The binder covered a largely nonpolar surface of a GPW/gp25 family protein from Oceanospirillales, formed by an alanine-rich helix and the strand beside it. It was a 91-residue minibinder that met this surface with its third and fourth helices.

Target sequence: MSESIDIHTGQPLNREQRIVQNIQVILTTPLQSMVMRREVGSRLNELIDNPVNAAWLTDVYAEAAAAIARWEPDFIVDSFQPVSLTPGNVIINIIGKDAQTGQPLTLSEITLNK

Starting binder sequence: PPFKGMSLEEAMKKLEKDYPEYVDKMDEVIAEGKKTGDEDEVIDKLVDIAEEAIEEIAEEYDLEDESEAYLILISVIVIIFLLMGLRKLRQ

All structures and effects on binding were computed rather than measured. Every substitution was made in the binder, and each variant was built on and compared with the running best, initially the starting design.

## Variant 1: I43A

I43A shortened a helix 3 side chain that rested on the target's Ala66. Predicted binding was far weaker, and no reliable complex emerged. Alanine was probably too short to reach a target residue that was itself small.

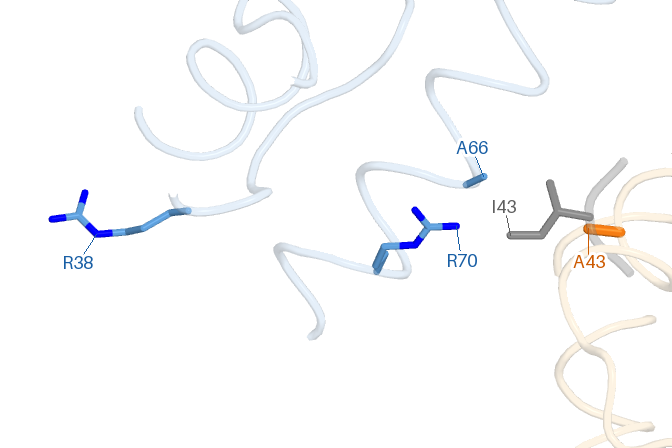
I43A near the target's Arg38, Ala66 and Arg70, with the old side chain in gray, the new one in orange and target residues in blue. Each close-up shows one of several predicted models, with close polar atoms joined by dashes; a bond that most other predictions lack is treated as absent in the text.

## Variant 2: R90Q

R90Q replaced a helix 4 arginine that grazed the target's Ala69 and Arg70. The substitution was predicted to be tolerated, without improving on the running best. Gln90 made no lasting contact, suggesting that the arginine had contributed little.

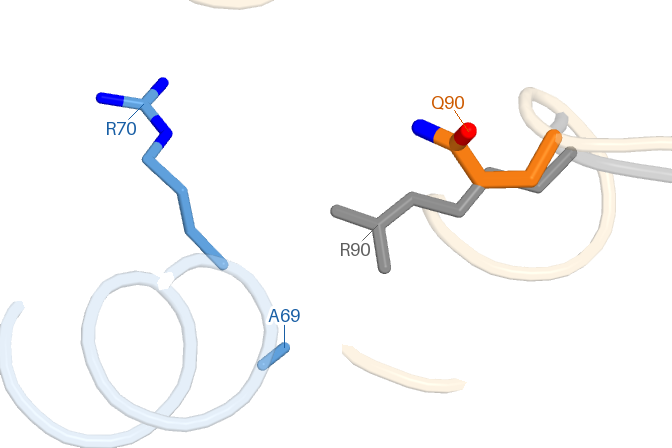
R90Q beside the target's Ala69 and Arg70.

## Variant 3: L83I and R90I

L83I altered a helix 4 leucine lying against the target's Val77, while R90I removed the same peripheral arginine. Predicted binding was essentially unchanged, and neither was kept. Ile83 reached the target's Ala65 as well as Val77, Ile90 had no stable partner, and the binder's Leu86 took over from Leu82 against the target's Ala66. Packing seemed merely to have been redistributed.

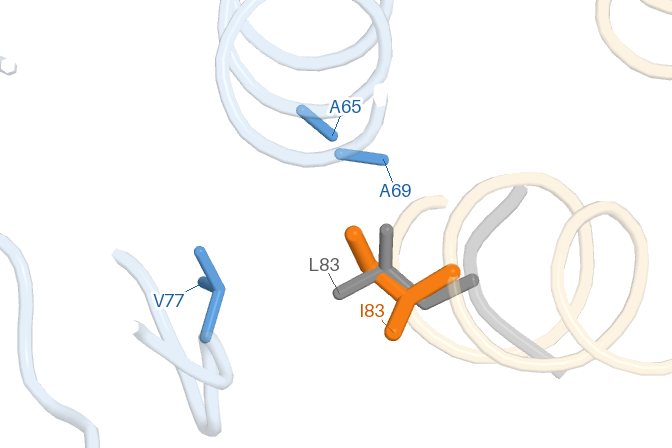
L83I with the target's Ala65, Ala69 and Val77.

## Variant 4: S75K and I79F

S75K and I79F enlarged two helix 4 residues. Ser75 touched the target's Tyr61 and hydrogen-bonded to its Phe80 backbone, while Ile79 lay along the target strand from Val77 to Phe80. The pair was predicted to be severely damaging, leaving no dependable pose. Either larger side chain could have crowded the strand, and lysine probably could not reproduce the hydrogen bond.

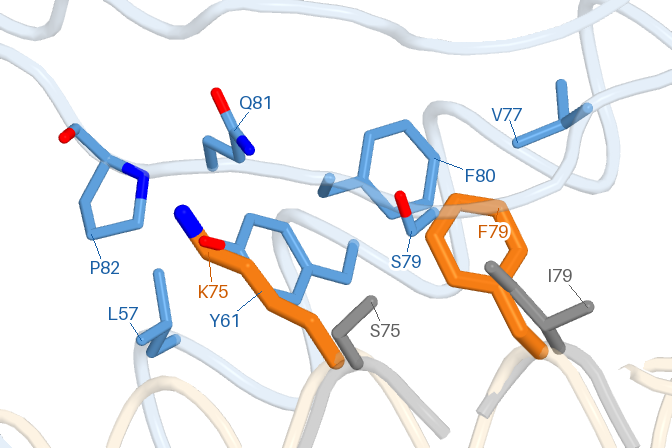
S75K and I79F laid onto the earlier design's pose, near the target's Tyr61, Val77, Ser79 and Phe80.

## Variant 5: L86W

L86W introduced tryptophan into helix 4 where leucine brushed the target's Ala69. This variant was predicted to bind much worse and could not be placed with confidence. The large indole ring may have lacked room against the target helix.

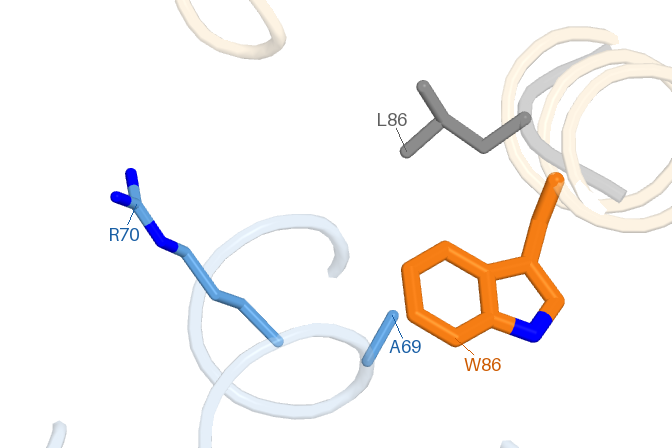
L86W next to the target's Ala69 and Arg70.

## Variant 6: I54L

I54L moved the branch point of a helix 3 side chain that contacted the target's Thr58. Predicted binding stayed about level, so isoleucine was retained. Leu54 only skimmed Thr58, and the binder's Val47 lost its packing on the target's Ala62, apparently at little cost.

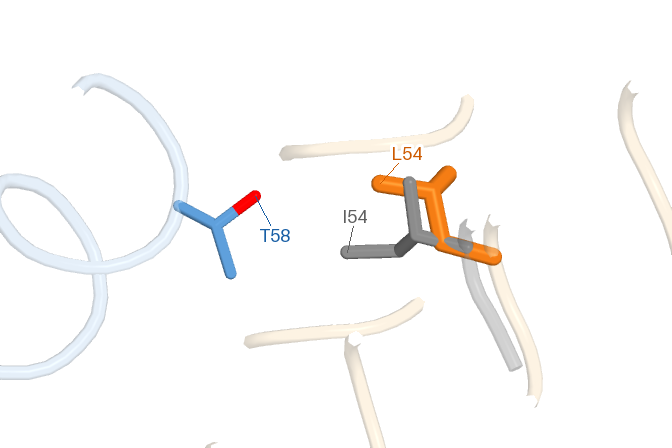
I54L beside the target's Thr58.

## Variant 7: L71F and I72H

In helix 4, L71F replaced a leucine resting on the target's Pro82, and I72H changed a residue with no regular target contact. Predicted binding was stronger, and this variant became the running best. Phe71 kept the contact with Pro82 and added the target's Leu57 and Leu85, whereas His72 stayed clear of the interface. The ring probably covered this hydrophobic patch more fully, although its effect was not isolated.

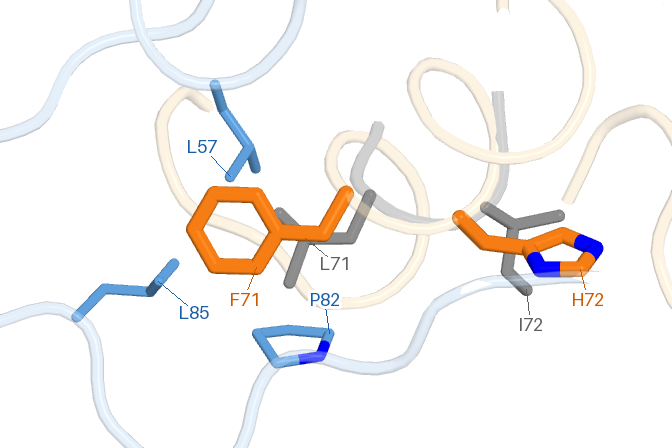
L71F and I72H, with the target's Leu57, Pro82 and Leu85.

## Variant 8: E66N

E66N removed the charge from a binder loop residue at the fringe of the target's Val52. The change was predicted to be neutral and was not adopted. Asn66 made no persistent contact, consistent with a minor role for this position.

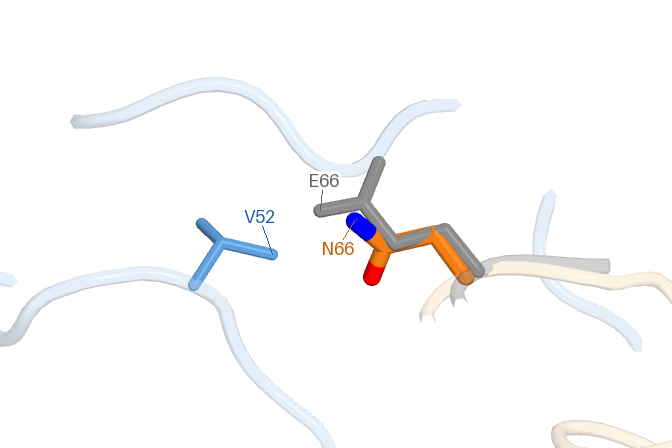
E66N near the target's Val52.

## Variant 9: L82A and R90K

L82A truncated a helix 4 leucine spanning the target's Ala62, Ala65 and Ala66, and R90K replaced the arginine grazing its Ala69. The variant was predicted to bind worse. Ala82 scarcely reached Ala65, and Lys90 had no consistent partner. Because position 90 had accepted other changes, lost coverage of the alanines was the likelier cause.

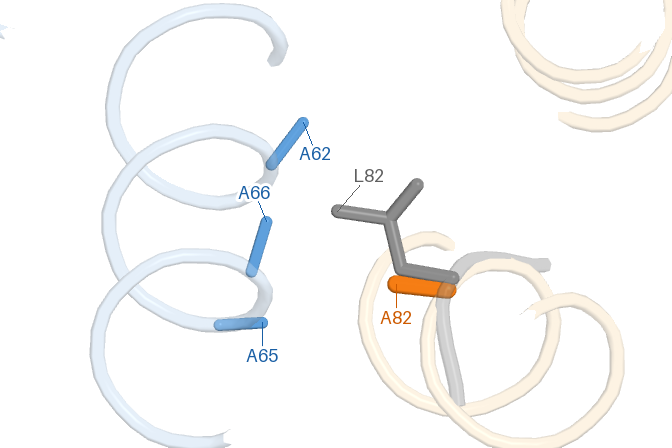
L82A opposite the target's Ala62, Ala65 and Ala66.

## Variant 10: L8V and L83S

L8V in helix 1 and L83S in helix 4 shrank two leucines that, in the running best, only brushed the target's Val77. Together they were predicted to be advantageous, and both were carried forward. Val8 packed against the target's Asp78, while Ser83 still grazed Val77. Elsewhere, the binder's Leu86 settled on the target's Ala66 and Ala69, and Arg87 on its Ile76, although Glu51 lost its packing on the target's Thr58. Reduced bulk may have let the end of helix 4 sit closer.

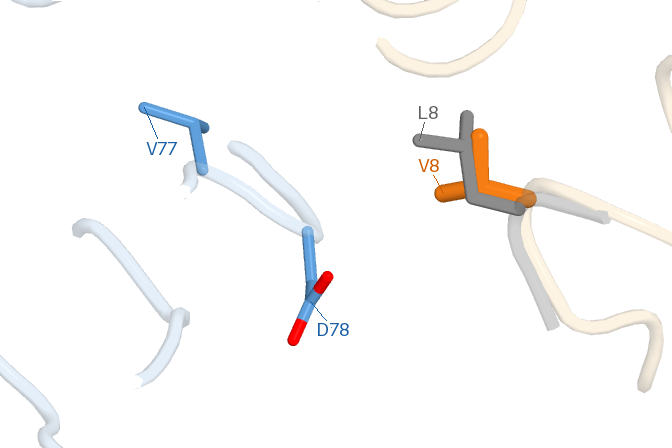
L8V with the target's Val77 and Asp78.

## Variant 11: D40I and Y70F

D40I removed a helix 3 salt bridge to the target's Arg70, and Y70F took the hydroxyl from a helix 4 tyrosine lying on the target's Ala54. Predicted binding weakened. Phe70 preserved its contact, but Ile40 only brushed the target's Met36. The binder's Glu51 regained the target's Thr58, while Arg87 left its Ile76. Losing the charge pair was a plausible, though unisolated, cause.

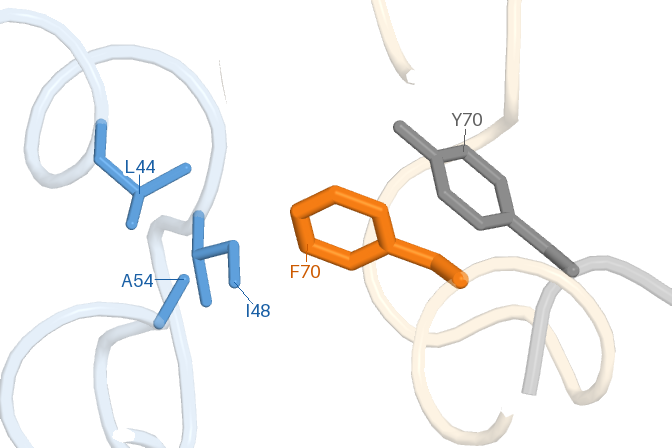
Y70F with the target's Leu44, Ile48 and Ala54.

## Variant 12: V47I and I74F

V47I lengthened a helix 3 residue in light contact with the target's Asp59 and Ala62. I74F replaced a helix 4 isoleucine nestled among the target's Ala54, Leu57, Thr58 and Tyr61. The combination was predicted to be highly damaging, with no convincing pose. Phenylalanine may have overfilled a snug site, though Ile47 could also have contributed.

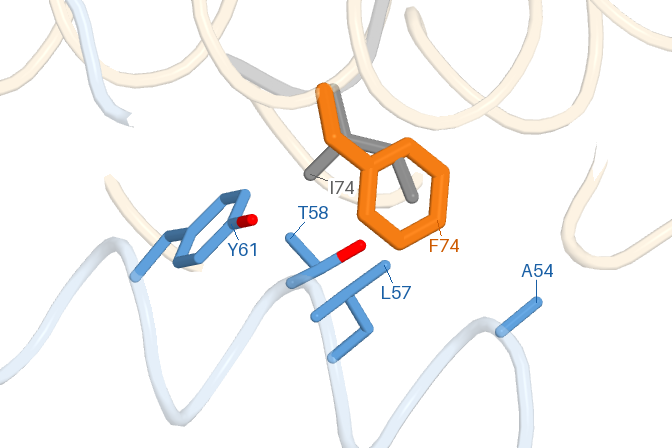
I74F among the target's Ala54, Leu57, Thr58 and Tyr61.

## Variant 13: I74L and R87L

I74L exchanged that same isoleucine for its isomer, and R87L replaced the helix 4 arginine lying on the target's Ile76. Predicted binding was weaker. Leu74 kept the target's Leu57 and Tyr61 but lost Ala54 and Thr58. Leu87 made no sustained contact, and the binder's Ser75 no longer packed on Tyr61. Side-chain shape at position 74 seemed to matter, but either substitution could have explained the decline.

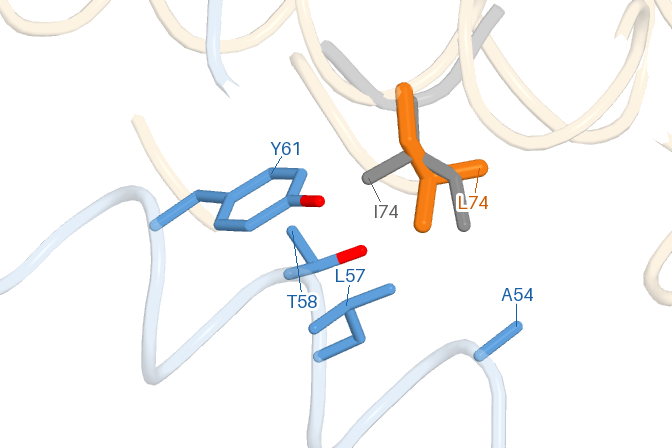
I74L with the target's Ala54, Leu57, Thr58 and Tyr61.

## Variant 14: E51F and I74Y

E51F replaced a helix 3 glutamate close to the target's like-charged Asp59, and I74Y put tyrosine into the site between the target's Ala54 and Tyr61. The variant was predicted to bind far worse and yielded no trustworthy complex. Any relief of repulsion was presumably outweighed by crowding from one or both rings.

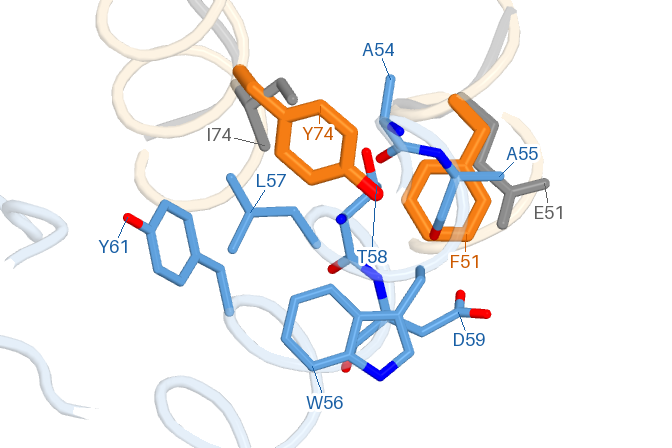
E51F and I74Y laid onto the earlier design's pose, near the target's Ala54, Leu57, Thr58, Asp59 and Tyr61.

## Variant 15: L86V

L86V shortened the leucine that now lay on the target's Ala66 and Ala69. Predicted binding was stronger, making this the new running best. Val86 kept both contacts, the binder's Glu39 and Ile43 gained packing on the target's Arg70, and the hydrogen bond from the binder's Arg90 moved from the backbone of the target's Ala69 to that of Arg70. A compact side chain probably allowed a closer approach, consistent with the opposite result for tryptophan.

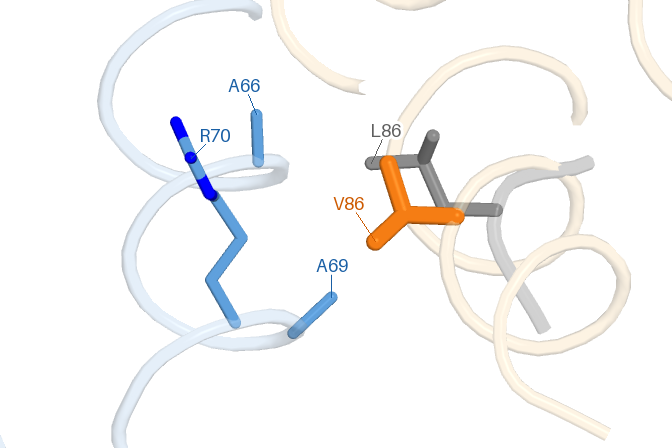
L86V against the target's Ala66, Ala69 and Arg70.

## Variant 16: E39R and V78D

E39R reversed the charge of a helix 3 glutamate salt-bridged to the target's Arg70. V78D put a carboxylate in helix 4 where valine met the target's Thr58, Tyr61 and Ala62. Predicted binding was much weaker, and no credible pose remained. Repulsion between arginines or burial of an unpaired charge could each have been responsible.

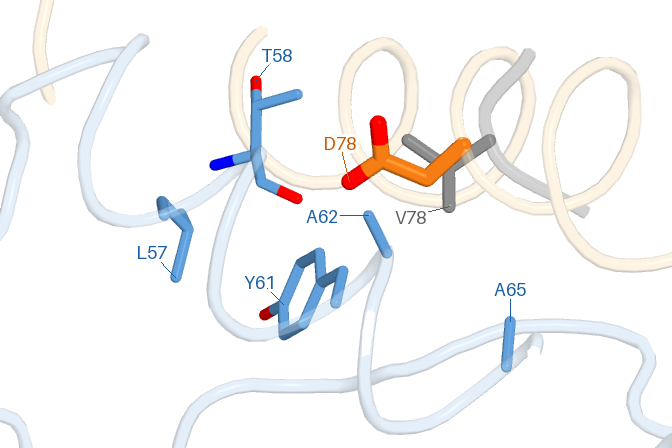
V78D facing the target's Leu57, Thr58, Tyr61, Ala62 and Ala65.

## Variant 17: K4E and L82I

K4E reversed a loop charge with no settled target contact, and L82I altered a leucine that by then packed only on the target's Ala62. The pair was predicted to be tolerated, leaving the running best in place. Glu4 stayed uninvolved, while Ile82 covered the target's Ala62, Ala65 and Ala66. These extra contacts brought no evident gain.

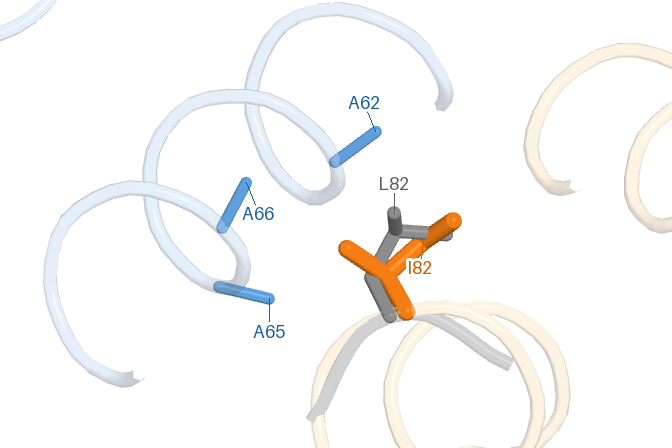
L82I with the target's Ala62, Ala65 and Ala66.

## Variant 18: D40A and I54A

D40A removed an aspartate now salt-bridged to both Arg37 and Arg70 of the target, and I54A trimmed the isoleucine on its Thr58. The substitutions were predicted to be very damaging, and the modelled placement became unreliable. Helix 3 had probably lost support at two separate points, whose contributions could not be distinguished.

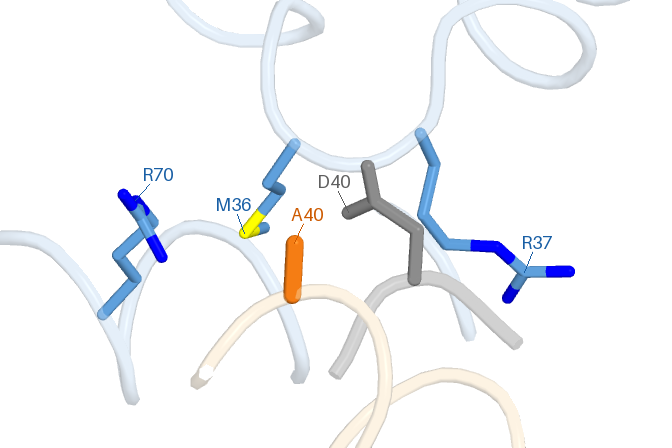
D40A near the target's Met36, Arg37 and Arg70.

## Variant 19: E21Q and L82I

E21Q neutralized a helix 2 residue lacking any stable target contact, and L82I again replaced the leucine on the target's Ala62. Predicted binding hardly moved, and neither was kept. Gln21 remained outside the interface, while Ile82 once more spanned the target's Ala62, Ala65 and Ala66. Either aliphatic isomer appeared adequate here.

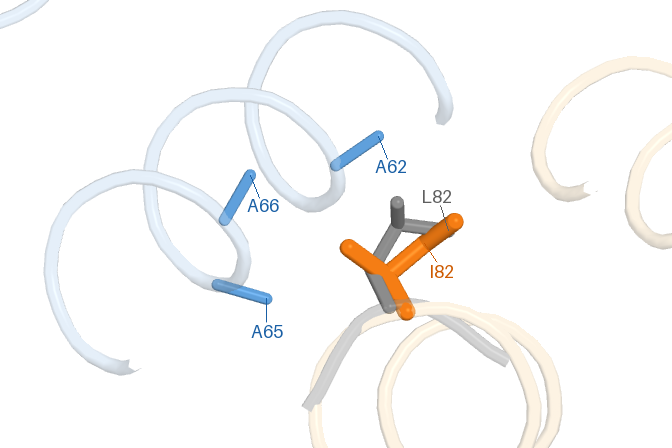
L82I alongside the target's Ala62, Ala65 and Ala66.

## The resulting design

The overall best was variant 15, which carried L8V, L71F, I72H, L83S and L86V. It was predicted to bind far better than the starting design, with a confidently modelled interface.

Final binder sequence: PPFKGMSVEEAMKKLEKDYPEYVDKMDEVIAEGKKTGDEDEVIDKLVDIAEEAIEEIAEEYDLEDESEAYFHLISVIVIIFLSMGVRKLRQ

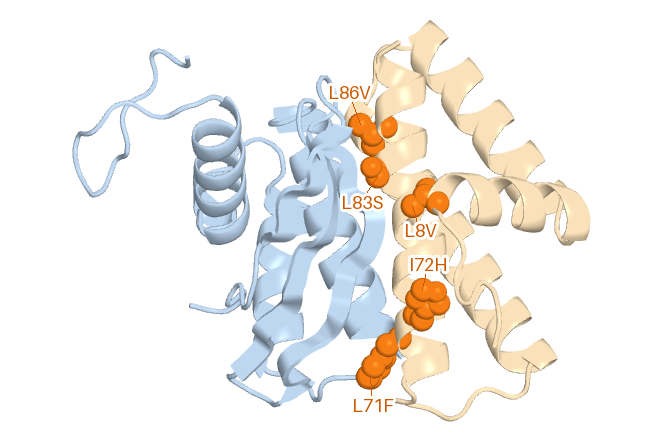
The whole final complex, with the target in pale blue, the binder in pale orange and side chains that differ from the start as orange spheres.

## What the target required

The predictions favored closely fitted aliphatic side chains against the target helix: binder Ile74 and Val78 around the target's Thr58 and Tyr61, Ile43 on its Ala66, leucine or isoleucine at binder positions 54 and 82, and a compact Val86 over the target's Ala66 and Ala69. Along the target strand, the best design retained Ser75 for its backbone hydrogen bond and Ile79 for packing, with smaller residues at binder positions 8 and 83. Phe71 suited the patch formed by the target's Leu57, Pro82 and Leu85. Acidic binder residues at 39, 40 and 44 complemented the target's Arg37 and Arg70.

The clearest changes to avoid, each tested alone, were alanine at binder position 43 and tryptophan at 86. Paired substitutions argued less directly against rings at 74 or 79, lysine at 75, a charge at 78, alanine at 54 or 82, and loss of the acids at 39 and 40. Overall, the predictions favored side chains that filled the shallow surface without overfilling it, with complementary charges at its edge.